Single-residue variants of an antibody Fv against a mycobacterial acyl carrier protein

The target was the meromycolate extension acyl carrier protein of Mycolicibacterium aurum, which carries growing acyl chains during mycolic acid synthesis. The site was a largely helical surface with adjoining loops, where acidic residues lay among hydrophobic side chains, an arginine and a lysine.

Target sequence: MAASQQEIIAGLAEIIEEVTGIEPSEVTPEKSFVDDLDIDSLSMVEIAVQTEDKYGVKIPDEDLAGLRTVGDVVAYIQKLEEENPEAAAALREKFAE

Starting Fv: VH: QVQLVQSGAEVKKPGASVKVSCKASGYTFTDYAMHWVRQAPGQGLEWIGYINRLVGYPYYNQKFKNRVTMTRDTSTSTAYMELSRLRSEDTAVYYCAREAPLDIPWPIALDIWGQGTTLTVSS VL: DIQMTQSPSSLSASVGDRVTITCKASQSVSDNGNNGLNWYQQKPGKAPKLLIYAASTLQSGVPSRFSGSGSGTDFTLTISPVQAEDFATYYCQQSLSFPPTFGAGTKLELK

Modelled complex:
Amino acid sequence: MAASQQEIIAGLAEIIEEVTGIEPSEVTPEKSFVDDLDIDSLSMVEIAVQTEDKYGVKIPDEDLAGLRTVGDVVAYIQKLEEENPEAAAALREKFAE
Amino acid sequence: QVQLVQSGAEVKKPGASVKVSCKASGYTFTDYAMHWVRQAPGQGLEWIGYINRLVGYPYYNQKFKNRVTMTRDTSTSTAYMELSRLRSEDTAVYYCAREAPLDIPWPIALDIWGQGTTLTVSS
Amino acid sequence: DIQMTQSPSSLSASVGDRVTITCKASQSVSDNGNNGLNWYQQKPGKAPKLLIYAASTLQSGVPSRFSGSGSGTDFTLTISPVQAEDFATYYCQQSLSFPPTFGAGTKLELK
């Protein structure tokens, strides 16, 4: 089964906290990384790398540039699960940890 | 040709809602983010929010918090903006506008605009 | 929100003139060499038209008599030479920070 929105937010919030120190409770779908969370461009790169490493995926640079909010990333991961059920199974295992 | 065609003028009373449509043609709808901008009579431009191109997720100007909803229907290449609990100060022309495909991160340049939808909110 | 201040609010010019419109941001709209500043032209009853993005890059189809410059907080749109079709209102817009914000506009009128 695909990871829930809440599971994906929790995973992202953990990575964001590790990189920036931002409290997980601040990481909600409506927040923009740059303007609402004050995440700079270097931290965004590190968050992207850690997300890719943790879940064994690649986010093309052109897609990464279009992902501006927490909700964008959540919906992107959910779309990835819909388009590739084998990748969805792998993500589910990682979120169940 | 690339164009955005919006729904017609609306007259509403305070407290009502309005839903404006914006039909895109001449390009691949899901390749471009869609923004909404308004202009009160004799005034400048005010950004309302946008829908992400990749996943259709909205992001709103905090000023319109809890009053605006943006959606899209990819099967008809149509974007929608709904504004609720209307006030007289919501009287304006409302534009949809396409985000240009730029190489640099975070740029919001709006390269194609709809013709505008006039909303009048009066008692 | 980043405030964008345009000057002048209006100006008169003749065909053939060189005009300069300025835009000042309340804080830097440049990041890592990228200038989040765009210029639009709007004629009465019409939607805005993108002229320049990233401070100085001409949008496709825009005549080379339009040019933009600046960085940080201070930006300039230059029209040289002014043509009859250039009488309009011009808006700057910052795109570095949500919400994108616009200047109040500069009306260019025929003298």

Residues were numbered sequentially along each chain, not by an antibody convention. All structures and binding effects were computed, and experiments would be needed to confirm them.

In the starting model, heavy-chain CDR-H2 lay mainly along the target stretch from E62 to K79. Heavy-chain CDR-H3 met target V34 and R68, and light-chain CDR-L3 reached target S32, D35 and R68. Each mutant added one edit to the best design so far, the incumbent, and was compared with it.

(1) Heavy-chain P105I was predicted to improve binding. The CDR-H3 proline had made no stable target contact, whereas isoleucine packed against target S41 and L64. Neighbouring heavy-chain W106 gained contacts with target F33 and M44, and light-chain D31 came near the like-charged target D40. Heavy-chain N52 stopped packing against target D72, and heavy-chain Y59 lost its contact with target S32 and its hydrogen bond to target D36. The added hydrophobic packing in CDR-H3 probably outweighed these costs, and the mutant became the incumbent.

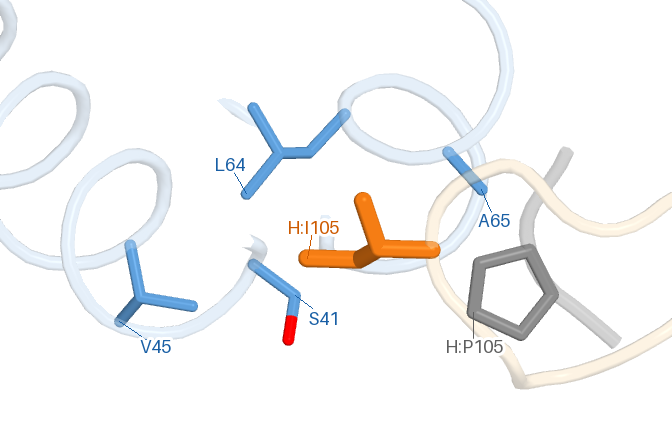
Heavy-chain P105I, with the old side chain in gray, the new one in orange, and target S41, V45, L64 and A65 in blue. In every panel, a dashed line is a polar contact in that particular model; the description keeps to bonds found in a majority of the models.

(2) Heavy-chain E99Q ranked far lower than the incumbent. This CDR-H3 glutamate had formed a salt bridge with target R68, and with glutamine the complex could not be modelled reliably. Glutamine has nearly the same shape but is neutral, so the charge pair appeared to matter. Glutamate was retained.

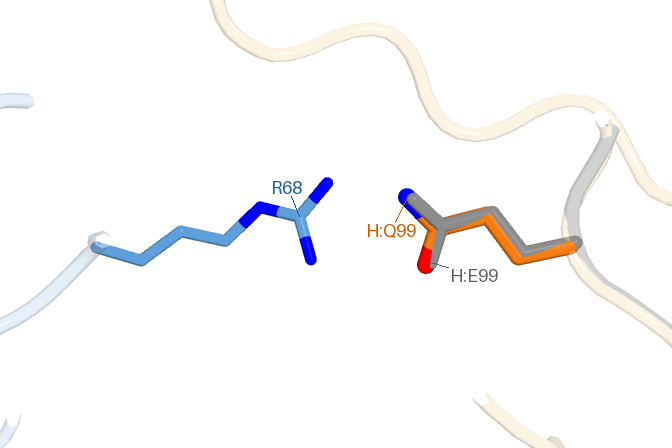
Heavy-chain E99Q, superimposed on the incumbent's pose, with target R68.

(3) Light-chain D31N was expected to reduce affinity sharply. Although close to target D40, the CDR-L1 aspartate had packed against target S41 and hydrogen-bonded to its backbone and side chain. The mutant had no dependable binding geometry and was set aside. A carboxylate may have accepted those hydrogen bonds better than an amide could, enough to offset the nearby repulsion.

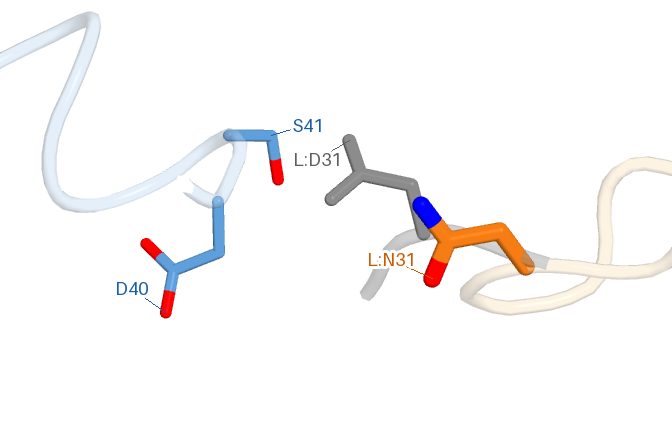
Light-chain D31N beside target D40 and S41.

(4) Light-chain F98Y scored about level with the incumbent. Like phenylalanine, tyrosine at this CDR-L3 position rested against target R68 and made a backbone hydrogen bond to target D35. Heavy-chain W106 gained a backbone hydrogen bond to target R68, while heavy-chain Y59 lost contact with target T69. The added hydroxyl brought no evident benefit, and the edit was not kept.

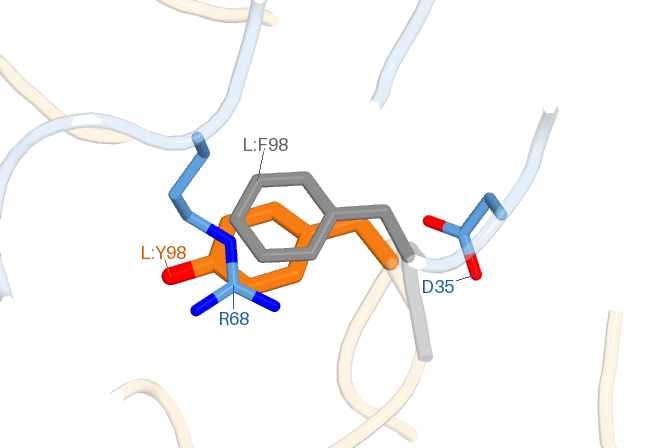
Light-chain F98Y with target D35 and R68.

(5) Light-chain F98W left predicted binding essentially unchanged. Tryptophan preserved the contacts with target D35 and R68. The mutant also gained a backbone hydrogen bond from heavy-chain W106 to target R68, and packing between light-chain L96 and target V34. There seemed to be room for a larger ring, but the extra contacts gave no net advantage, so phenylalanine stayed.

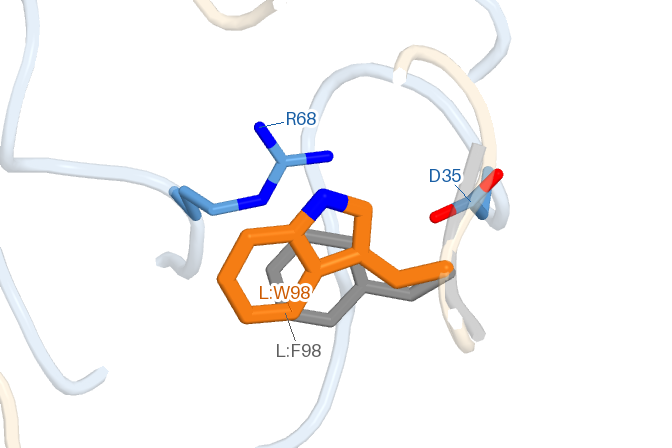
Light-chain F98W with target D35 and R68.

(6) The heavy-chain Y50W mutant was a poorer predicted binder. The CDR-H2 tyrosine had only grazed target G66, R68 and D72, whereas tryptophan packed against R68. This firmer contact did not explain the decline, although the bulkier ring may have fitted poorly beside an arginine that other binder residues already engaged. The edit was dropped.

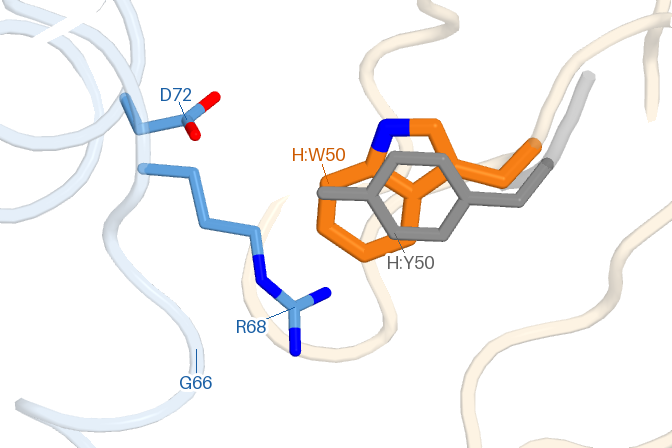
Heavy-chain Y50W near target G66, R68 and D72.

(7) Light-chain F98H was predicted to impair binding severely. Phenylalanine had contacted target D35 and R68, but the mutant yielded no trustworthy complex for comparison. Since tyrosine and tryptophan were tolerated, the smaller, more polar imidazole was plausibly a poor surface for the arginine to lie against. The incumbent stood.

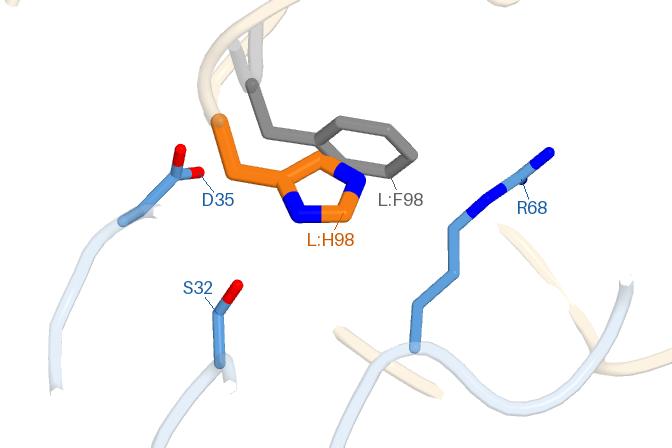
Light-chain F98H with target S32, D35 and R68.

(8) Heavy-chain Y57L ranked higher and was carried forward. The CDR-H2 tyrosine had touched target P29 and G71 in the starting model but had no persistent contact in the incumbent. Leucine brushed target G71, D72 and A75. A smaller aliphatic side chain may have sat more easily against this helix, although such light contacts explained little.

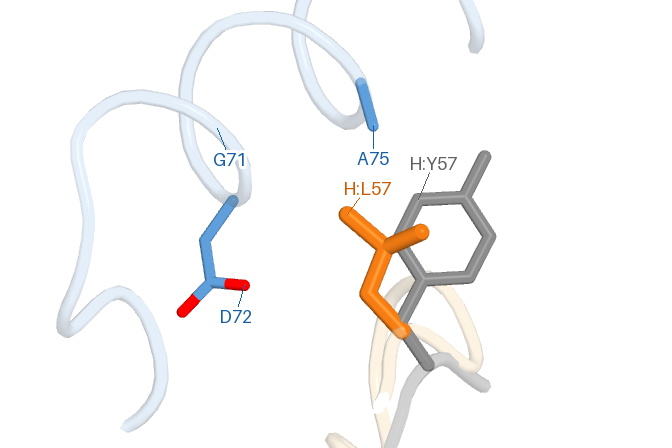
Heavy-chain Y57L beside target G71, D72 and A75.

(9) With heavy-chain E99F, the design scored far below the incumbent. The edit removed the carboxylate that had paired with target R68, and the Fv could not be placed on the target with confidence. An aromatic ring thus substituted no better than an amide, again suggesting a need for negative charge. The mutant was discarded.

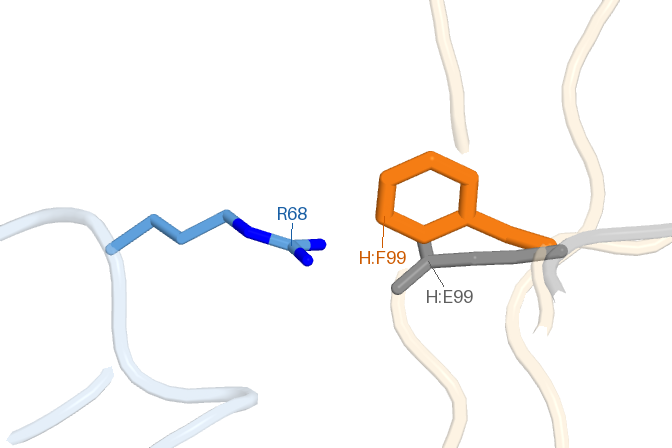
Heavy-chain E99F, superimposed on the incumbent's pose, with target R68.

(10) Heavy-chain P58A was expected to reduce affinity and was not adopted. Neither residue at this CDR-H2 position made a lasting target contact, so the contacts offered no explanation. Proline restricts the backbone and may have helped hold the neighbouring residues in place.

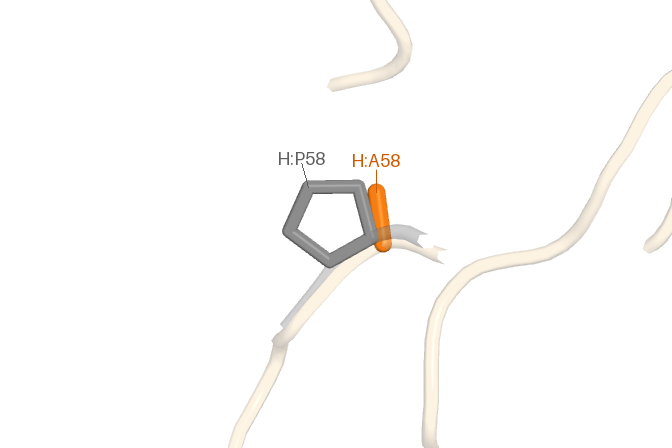
Heavy-chain P58A, with no target residue near enough to be drawn.

(11) Heavy-chain W106Q gave a much poorer predicted binder. The CDR-H3 tryptophan had packed against target F33, V34, I39, D40, M44 and R68 and hydrogen-bonded to the backbone of target L67. Glutamine kept only the V34 contact, and light-chain D31 no longer sat near target D40 or packed against target S41. A flexible polar side chain apparently could not cover this largely hydrophobic patch, and tryptophan was retained.

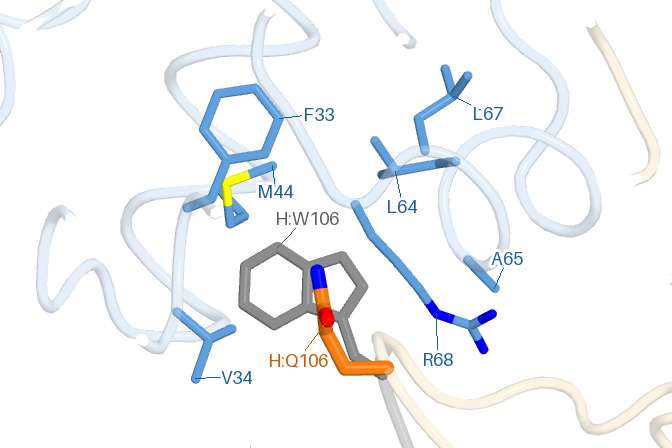
Heavy-chain W106Q among target F33, V34, M44, L64, A65, L67 and R68.

(12) Heavy-chain W106A ranked far lower and was rejected. Alanine maintained none of the tryptophan's contacts. Packing was also lost between heavy-chain I105 and target L64, and between light-chain D31 and target S41. Together with the glutamine result, this suggested that the indole both filled the patch and steadied the contacts around it.

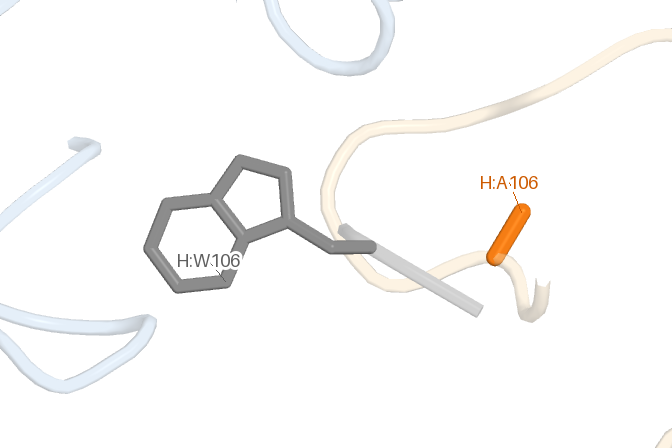
Heavy-chain W106A, with the incumbent superimposed on the mutant's pose and no target residue near enough to be drawn.

(13) Light-chain S95G was expected to enhance affinity, and the mutant became the incumbent. Neither serine nor glycine at this CDR-L3 position consistently touched the target, leaving the gain unexplained by contacts. Removing the side chain or freeing the backbone might have let the loop settle more favourably.

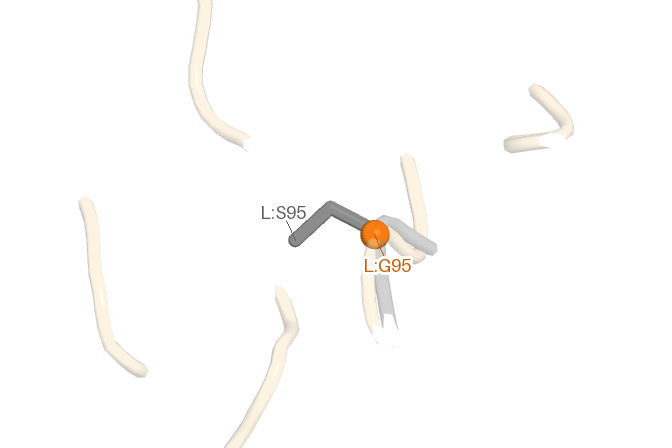
Light-chain S95G, with no target residue near enough to be drawn.

(14) The heavy-chain L54Y mutant scored far below the incumbent. The CDR-H2 leucine had packed against target D63, G66 and L67, with a backbone hydrogen bond to target K79. Tyrosine kept that packing, reached target Y76 and hydrogen-bonded to the backbone of D63, but lost the K79 bond. Heavy-chain L57 gained packing against target G71, while heavy-chain N52 lost its hydrogen bond to the target G66 backbone and heavy-chain V55 lost contact with target Y76. The larger ring probably made its contacts at the expense of the loop's overall fit, so leucine stayed.

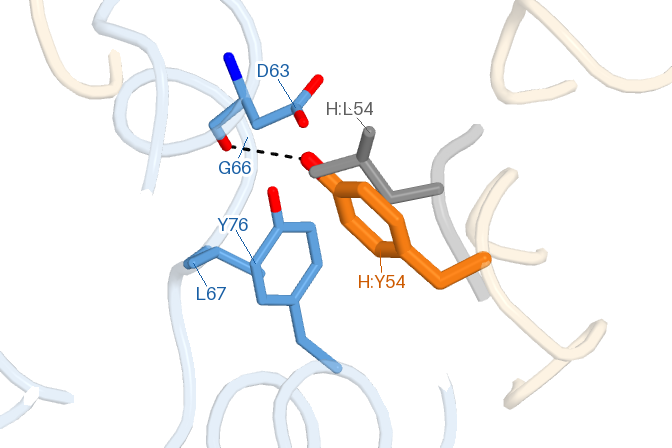
Heavy-chain L54Y with target D63, G66, L67 and Y76.

(15) Light-chain F98V was predicted to impair binding and was not kept. Valine preserved the backbone hydrogen bond to target D35 but no longer packed against target R68, presumably because it was too short. The penalty was milder than for histidine, suggesting that polarity mattered here as well as size.

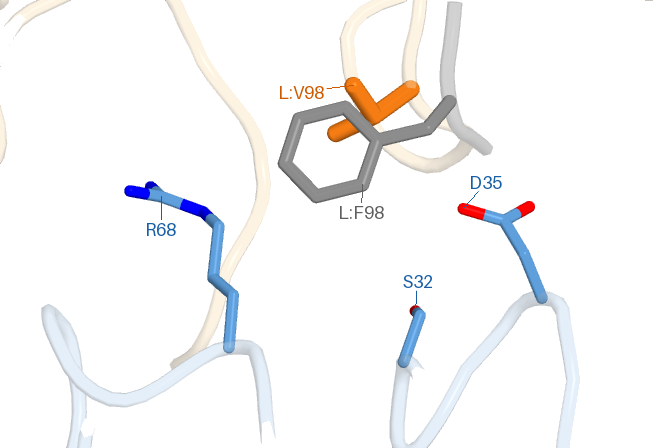
Light-chain F98V with target S32, D35 and R68.

The best design was mutant 13, which combined heavy-chain P105I and Y57L with light-chain S95G. It ranked far higher than the starting Fv, and its interface was modelled with confidence.

Final Fv: VH: QVQLVQSGAEVKKPGASVKVSCKASGYTFTDYAMHWVRQAPGQGLEWIGYINRLVGLPYYNQKFKNRVTMTRDTSTSTAYMELSRLRSEDTAVYYCAREAPLDIIWPIALDIWGQGTTLTVSS VL: DIQMTQSPSSLSASVGDRVTITCKASQSVSDNGNNGLNWYQQKPGKAPKLLIYAASTLQSGVPSRFSGSGSGTDFTLTISPVQAEDFATYYCQQGLSFPPTFGAGTKLELK

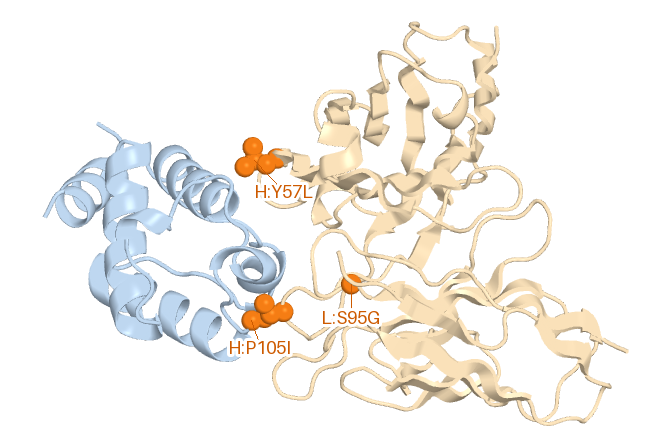
The final complex, with the target in pale blue, the Fv in pale orange and the side chains that differ from the start as orange spheres.

Overall, the predictions favoured a binder that engaged target R68 and the hydrophobic surface beside it. In the heavy chain, this meant an acidic E99 to pair with the arginine, a large aromatic W106 against target F33, V34, I39 and M44, and an aliphatic I105 against target S41, L64 and A65. In heavy-chain CDR-H2, leucine was preferred to tyrosine at positions 54 and 57. In the light chain, the models favoured aspartate at 31 for hydrogen bonding to target S41, and phenylalanine, tyrosine or tryptophan at 98 against target R68. Away from direct contact, they preferred heavy-chain P58 and light-chain G95.

The predictions argued against neutralising heavy-chain E99 or light-chain D31, shrinking heavy-chain W106, enlarging heavy-chain Y50 or L54, and placing histidine or valine at light-chain 98. Added contacts alone did not ensure better predicted binding, particularly when they displaced those of neighbouring residues.